Client: The target is an HTH gntR-type domain-containing protein from unclassified Gammaproteobacteria.

Target sequence: MAINNINISDELYITLRNEVLNGQYLPGERMPSERDIAKKFDVSRGVAREAYKKLQQLGLLNIESSGSRVISIKECTLDCLGPLLDLKEIPDPNIMEEALDIGYHLIDLAVPKAIANNQKSLLKKIKSLKRRKNINPRELFFIFAEDSEHLVLLFITNGLKKELLGKLESAGYSPKYDQKVIISLLSSLEKSIEEKNTSKSIEILKGAFDFTRKQLRINLNKLIDSRN

Starting minibinder: GDDEDEDDFRDAIREAREYFEDAMEEIREEARRDDRDPSSDEARRAVERRFRREMRDAREEFESALEFALFVGRFTRRDDR

This is the structural model for those sequences.
């Protein structure tokens, strides 16, 4: 990984971001001037300015001529999910569960649309998935979201994927699933899709999703426990 | 076929049980190795807390794997059509 002057600005941005998210600066509070931040962290004023612009782009800071003020996390978008998960080395399982609650309920919307719009594409993608080693059933969620042709659902799914997967990998999350059981699940799902049985397809996918998030909870708790 | 699927689920249940039993034995062996003369009540309590956590985690993992195998089996063993 290359290090340059942009990385210094990114390092300051991450530090200030975490201070805001941890409550060091409260919503509505005026941040120190760019000059004061530059002095405190021994960086140029330009570096401090870039860090403040990144905070504004994330939605945590409002930069005005009269000063810069902290914006409440409650006004942020999904872009704050990754930063919240990054506050600890092991992602907070409760925040992960909140994100997965959203994904769980998107299944009710995604499955009927995907079957109605893209039955053949679903079947092709599931057959391809069955050929992989170490199949992770979470891939089913992404397959149905893609084939639903529901653009806003896809934006939400992509946002959750972007914010969660990199953090899980860096934390060492690597679940193992009984592959014979997963392949049988996929075969049952193929049959229900072929029959256009949306109710059964939802039941199968929600069961796989519930299993996946229980495995996530167990594994994250193990990682947290091993650090204590 | 259906016979192959039934054998696969029976095998998955057996494997989950064997995994659980192996994990339990591993935890017991680790506890025995860590059972040096504890220098304090705090050191002893730390070993006991770790042992309890590992036992709980192994049980949860077994129960989850079993529940999932049984869930999947409902769709392959039974003809619901």
């Amino acid at each position: 990984m290359a290090i340059n002057n942009i990385n210094i600005s990114d390092e300051l941005y991450i530090t200030l971001r975490n201070e805001v998210l941890n409550g060091q600066y409260l919503p509505g509070e005026r941040m120190p001037s760019e000059r004061d931040i530059a002095k405190k962290f021994d960086v140029s004023r330009g570096v401090a300015r870039e860090a403040y612009k990144k905070l504004q782009q994330l939605g945590l800071l409002n930069i005005e001529s009269s000063g810069s003020r902290v914006i409440s996390i409650k006004e942020c978008t999904l872009d704050c999910l990754g930063p919240l998960l990054d506050l600890k080395e092991i992602p907070d399982p409760n925040i992960m569960e909140e994100a997965l609650d959203i994904g769980y309920h998107l299944i009710d919307l995604a499955v009927p649309k995907a079957i109605a719009n893209n039955q053949k594409s679903l079947l092709k993608k599931i057959k391809s998935l069955k050929r992989r080693k170490n199949i992770n059933p979470r891939e089913l969620f992404f397959i149905f979201a893609e084939d639903s042709e529901h653009l806003v659902l896809l934006f939400i799914t992509n946002g959750l994927k972007k914010e969660l997967l990199g953090k899980l990998e860096s934390a060492g999350y690597s679940p193992k699933y009984d592959q014979k059981v997963i392949i049988s699940l996929l075969s049952s799902l193929e049959k229900s899709i072929e029959e256009k049985n949306t109710s059964k397809s939802i039941e199968i996918l929600k069961g796989a999703f519930d299993f996946t998030r229980k495995q996530l909870r167990i594994n994250l708790n193990k990682l947290i426990d091993s650090r204590n | 076929g259906d016979d192959e699927d039934e054998d696969d689920f029976r095998d998955a249940i057996r494997e989950a049980r064997e995994y659980f039993e192996d994990a339990m034995e591993e935890i017991r062996e680790e506890a025995r190795r860590d059972d040096r003369d504890p220098s304090s009540d705090e050191a002893r309590r730390a070993v006991e807390r770790r042992f309890r956590r590992e036992m709980r985690d192994a049980r949860e993992e077994f129960e989850s794997a079993l529940e999932f195998a049984l869930f999947v089996g409902r769709f392959t063993r039974r003809d619901d059509r």

Consultant: All structures and binding outcomes here are computed predictions, and none has been measured.

Client: After mutating the binder's glutamate 15 to arginine and aspartate 57 to phenylalanine, does binding go down?

Consultant: No, predicted binding goes up, and this becomes the working design. Both old residues sit near target acids. In the first helix, Arg15 turns a like-charge encounter with target Asp178 into a salt bridge, though it also lies against the target's positive Lys180. In the second, Phe57 keeps the contact with target Lys222 and adds packing on Asn221 and Asp225. Relieving either repulsion could explain the gain.

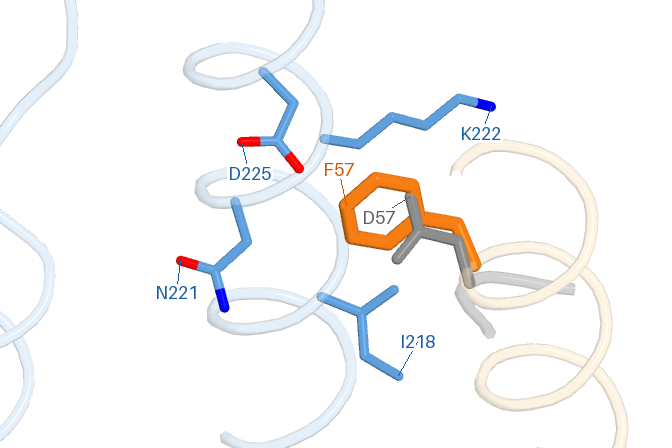
Aspartate 57 to phenylalanine, with the old side chain gray, the new one orange, and target Ile218, Asn221, Lys222 and Asp225 blue. These views use one predicted model apiece and draw its polar contacts as dashes; a bond that most other predictions lack is treated as absent in the text.

Client: Suppose we introduce phenylalanine 71 to arginine and aspartate 80 to tyrosine. What happens?

Consultant: Predicted binding falls sharply, so both are dropped. The mutant has no reliable docked position. Binder Phe71 rests on target Ile204 and Gly207, while Asp80 has no lasting contact, so a charge on that nonpolar patch is the likelier cause.

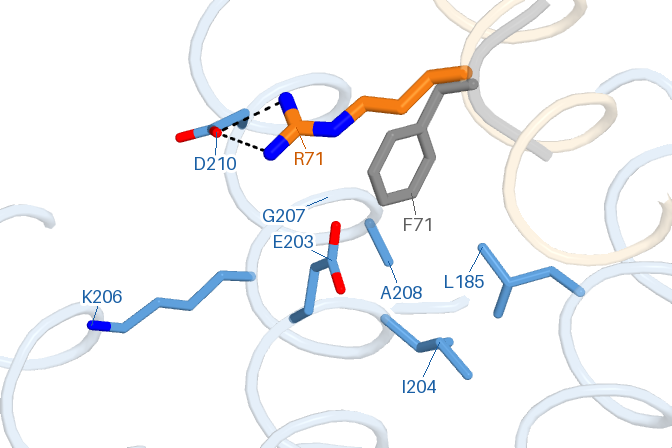
Phenylalanine 71 to arginine, near target Ile204 and Gly207.

Client: Is glutamate 54 to glutamine expected to enhance or reduce affinity?

Consultant: It is expected to enhance it, and it joins the working design. Glu54, in the binder's second helix, has no stable contact, and Gln54 only grazes target Asp225. Removing a negative charge near that acid may be the benefit. Binder Arg15 also gains packing on target Asp178.

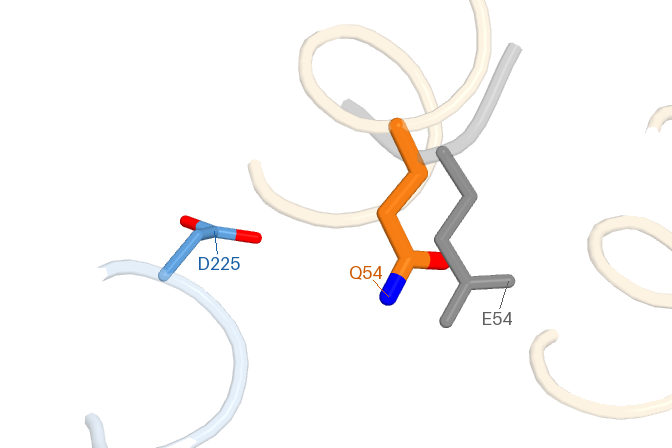
Glutamate 54 to glutamine, beside target Asp225.

Client: What do alanine 69 to isoleucine and glycine 73 to tyrosine do to affinity?

Consultant: They raise it in the prediction, and both are kept. Binder Ile69 brushes target Val181, as alanine does, while Tyr73 reaches target Ser184, which glycine cannot. Replacing glycine may also steady the helix, though neither mutation can be credited alone.

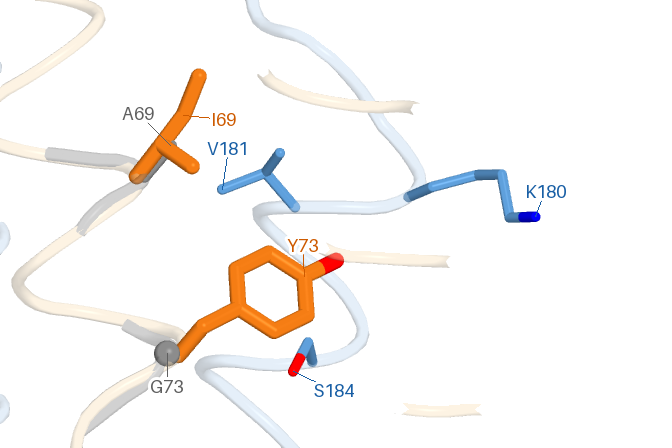
Glycine 73 to tyrosine and alanine 69 to isoleucine, near target Val181 and Ser184.

Client: With arginine 50 to glycine, glutamate 61 to glutamine, tyrosine 73 to phenylalanine and arginine 74 to tyrosine, does binding drop?

Consultant: Yes, predicted binding drops, and the working design stands. Binder position 61 trades its salt bridge with target Lys222 for packing on Ile218, and Phe73 only skims target Val181 and Ser184. Gly50 gives up a faint contact and may loosen the helix, while neither residue at 74 engages the target. The lost bridge is one plausible cause.

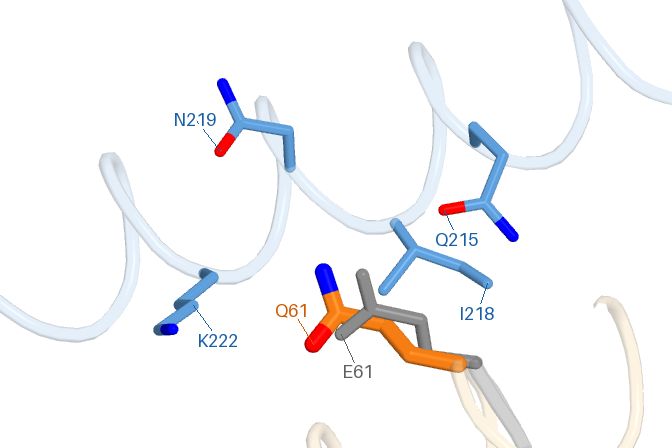
Glutamate 61 to glutamine, near target Ile218 and Lys222.

Client: What happens if we introduce arginine 15 to glutamate and phenylalanine 75 to leucine?

Consultant: Predicted binding stays about level, so neither is adopted. Binder Glu15 again faces the like charge of target Asp178. Leu75 keeps target Ile204 and exchanges Lys200 and Glu203 for Ser188. New packing by binder Asp8, Phe9 and Phe68 may offset the losses, and the Arg15 bridge appears dispensable here.

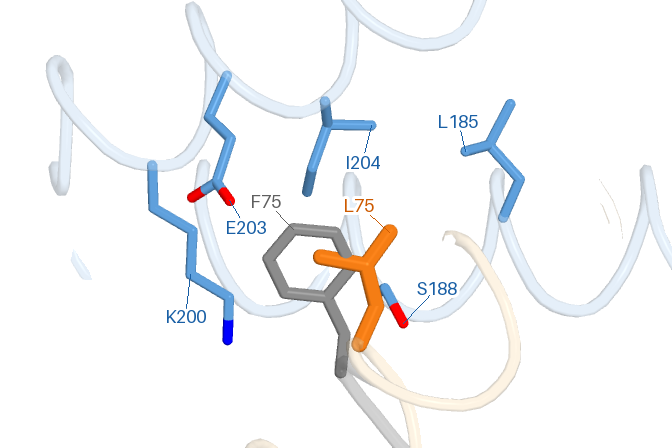
Phenylalanine 75 to leucine, near target Ser188, Lys200, Glu203 and Ile204.

Client: Should arginine 15 to asparagine with phenylalanine 71 to tyrosine enhance or reduce affinity?

Consultant: The pair is expected to reduce it and is set aside. Binder Asn15 hardly reaches target Asp178. Tyr71 hydrogen-bonds to the backbone of target Glu203 and stays on Gly207, but loses Ile204. Since the previous mutant tolerates losing Arg15, the hydroxyl may be the poorer fit.

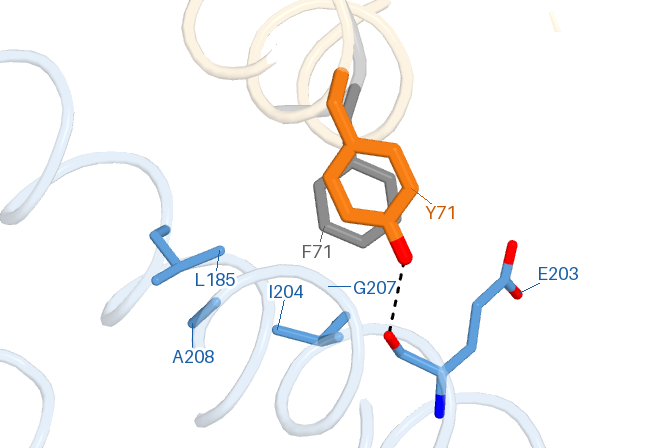
Phenylalanine 71 to tyrosine, near target Glu203, Ile204 and Gly207.

Client: What do phenylalanine 68 to tyrosine and tyrosine 73 to phenylalanine do to affinity?

Consultant: They lower predicted affinity, so both are discarded. Binder Phe68 sits among target Val181, Ile182, Leu185 and Phe211, and tyrosine keeps only Val181 and Phe211. That greasy pocket probably suits a polar group poorly, although Phe73 also makes less contact with target Ser184.

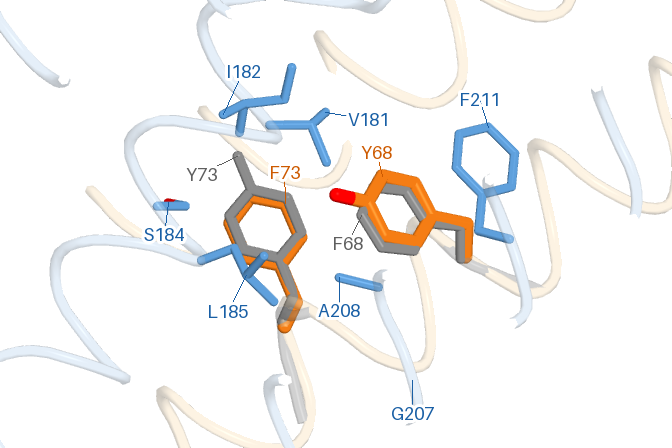
Phenylalanine 68 to tyrosine and tyrosine 73 to phenylalanine, near target Val181, Ile182, Ser184, Leu185 and Phe211.

Client: After alanine 23 to aspartate, does binding go down?

Consultant: No, it stays roughly level in the model, and we keep alanine. This position in the binder's first helix goes from no lasting contact to grazing target Lys222, apparently too lightly for the opposite charges to matter.

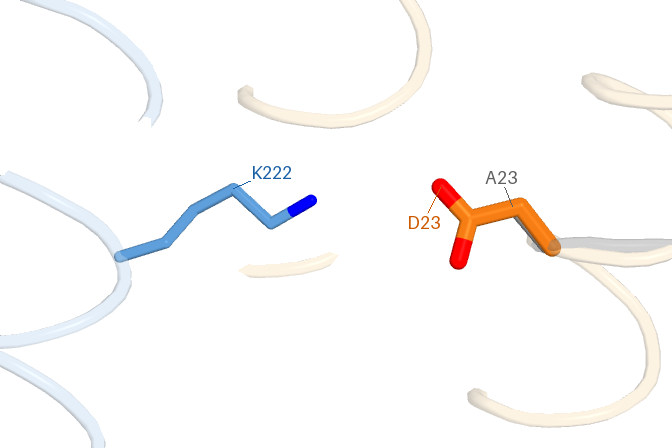
Alanine 23 to aspartate, beside target Lys222.

Client: Suppose we introduce serine 64 to leucine and arginine 78 to glutamate. What happens?

Consultant: Predicted binding hardly moves, and the working design is unchanged. Binder Leu64 packs against target Phe211, Lys214 and Gln215, which serine only brushes, and Glu78 gains a salt bridge to target Lys191. However, binder Glu67 loses its bridge to target Lys214, perhaps cancelling the gains.

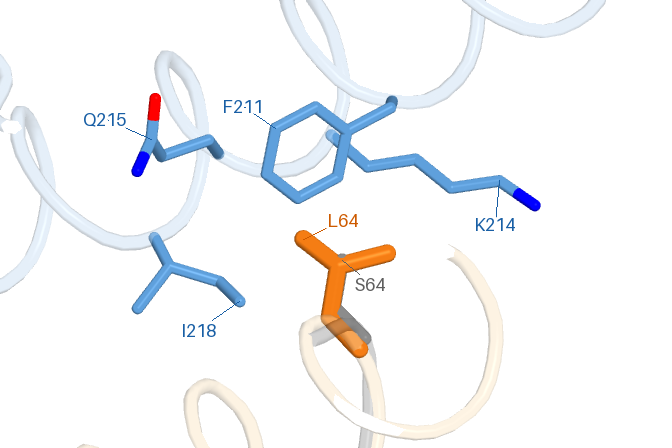
Serine 64 to leucine, near target Phe211, Lys214 and Gln215.

Client: Are phenylalanine 57 to arginine, phenylalanine 71 to methionine, valine 72 to isoleucine and arginine 81 to isoleucine expected to enhance or reduce affinity?

Consultant: They are expected to reduce it greatly, and the mutant is dropped. Binder Arg57 bridges to target Asp225 but also puts a positive charge against Lys222. Met71 keeps only target Gly207, Ile72 holds valine's contacts, and position 81 stays clear of the target. Binder residues 15, 54 and 73 lose contacts too, so no single cause can be assigned.

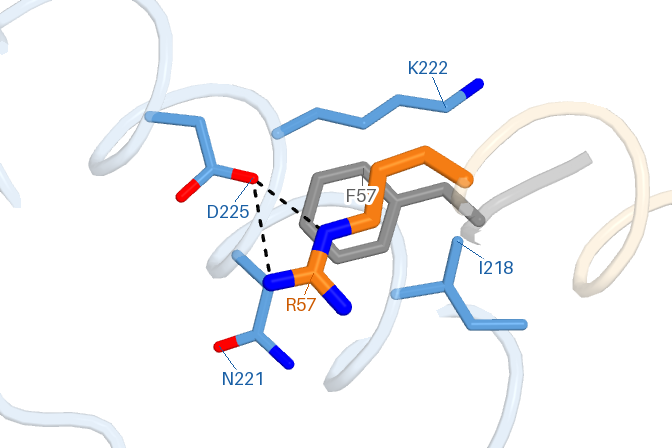
Phenylalanine 57 to arginine, near target Asn221, Lys222 and Asp225.

Client: What does arginine 78 to glutamate do to affinity by itself?

Consultant: It leaves predicted affinity about the same and is not kept. Near the end of the binder's second helix, neither side chain holds a steady contact here.

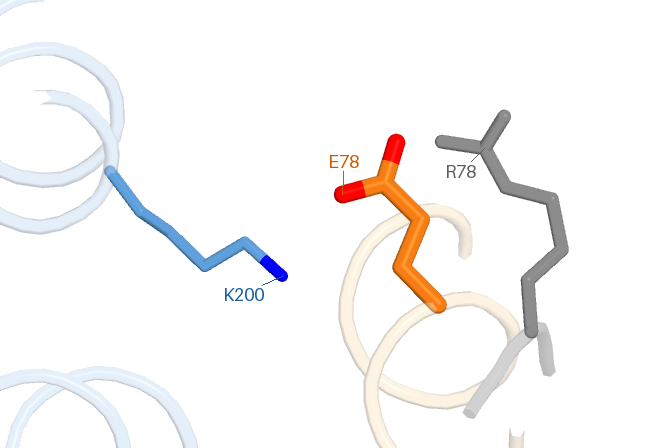
Arginine 78 to glutamate, with target Lys200.

Client: With arginine 15 to glutamate, glutamate 60 to proline, phenylalanine 71 to tyrosine and arginine 81 to histidine, does binding go down?

Consultant: Yes, predicted binding falls steeply, so the working design stays. No dependable complex emerges. Binder Glu60 lies on target Ile218, and proline there could distort the main binding helix. Positions 15 and 71 may contribute as well, while Arg81 has no stable contact to lose.

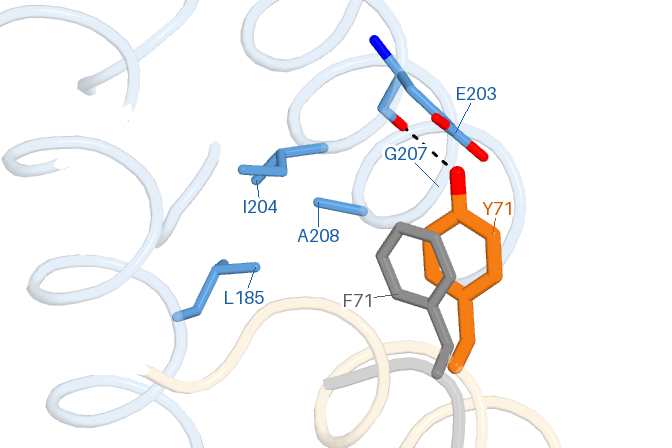
Phenylalanine 71 to tyrosine, near target Glu203, Ile204 and Gly207.

Client: What happens if we introduce serine 64 to asparagine and phenylalanine 68 to histidine?

Consultant: Predicted binding decreases by a large margin, and neither is kept. Binder Asn64 gains a backbone hydrogen bond to target Phe211 and packs on Phe211 and Lys214. But His68 loses target Val181, Ile182 and Leu185, keeping only Phe211. As with tyrosine, a more polar ring seems ill suited to this pocket.

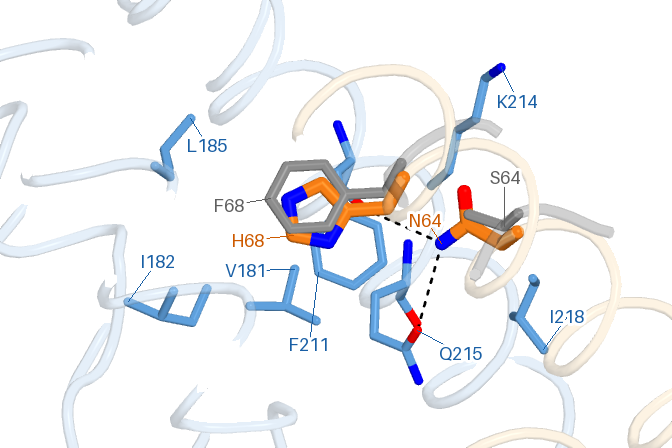
Phenylalanine 68 to histidine and serine 64 to asparagine, near target Val181, Ile182, Leu185, Phe211 and Lys214.

Client: Should serine 64 to leucine, phenylalanine 71 to methionine, threonine 76 to arginine and arginine 78 to glutamate enhance or reduce affinity?

Consultant: They are expected to enhance it, and all enter the working design. Binder Leu64 again covers target Phe211, Lys214 and Gln215, and Glu78 now bridges to target Lys200. Met71 touches just target Gly207, while Arg76, like threonine, skims target Ser184 and Ser188. Binder Phe57, Phe75 and Asp79 gain contacts with target Ile218, Leu185 and Ser188, respectively, though binder Glu67 and Tyr73 lose theirs. Leu64 and Glu78 are neutral as a pair, so the gain seems to need Met71, Arg76 or both, perhaps by reseating the helix.

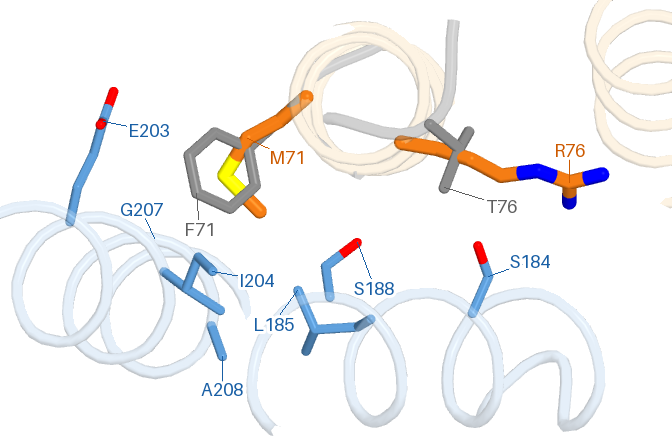
Phenylalanine 71 to methionine and threonine 76 to arginine, near target Ser184, Ser188, Ile204 and Gly207.

Client: What do aspartate 5 to isoleucine and arginine 50 to histidine do to affinity?

Consultant: They leave predicted affinity much as it is and are not adopted. Binder position 5 stays off the interface. His50 packs against and hydrogen-bonds to target Asp225, which arginine only grazes, but that brings no evident gain.

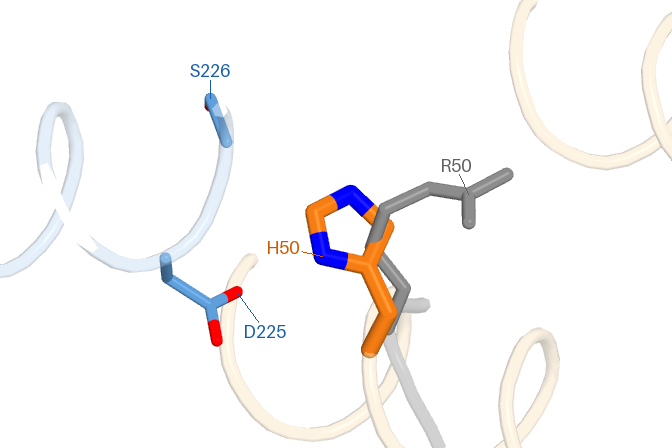
Arginine 50 to histidine, near target Asp225 and Ser226.

Client: Which design is best overall?

Consultant: The working design, which is predicted to bind far better than the start. It carries Arg15, Gln54, Phe57, Leu64, Ile69, Met71, Tyr73, Arg76 and Glu78.

Final sequence: GDDEDEDDFRDAIRRAREYFEDAMEEIREEARRDDRDPSSDEARRAVERRFRRQMRFAREEFELALEFILMVYRFRREDDR

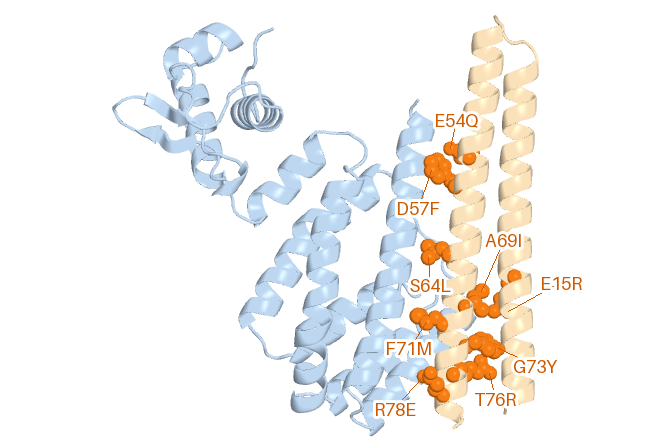
The final complex, with the target pale blue, the binder pale orange and side chains that differ from the start as orange spheres.

Client: What does this target want from a binder?

Consultant: The predictions favor an unbroken helix with a nonpolar face. Binder Phe68 fills the pocket of target Val181, Ile182, Leu185 and Phe211, supported by binder Leu64, Val72 and Phe75. Position 71 seems to suit phenylalanine or, in some combinations, methionine over target Gly207.

Around that core, they favor uncharged binder residues at 54 and 57 near target Asp225. The best design also pairs binder Arg15, Glu61 and Glu78 with target Asp178, Lys222 and Lys200, respectively, though an added salt bridge does not guarantee a gain.

They argue against polar rings at binder position 68, arginine or tyrosine at 71, and proline within the binding helix, with the caveat that each appears only alongside other mutations.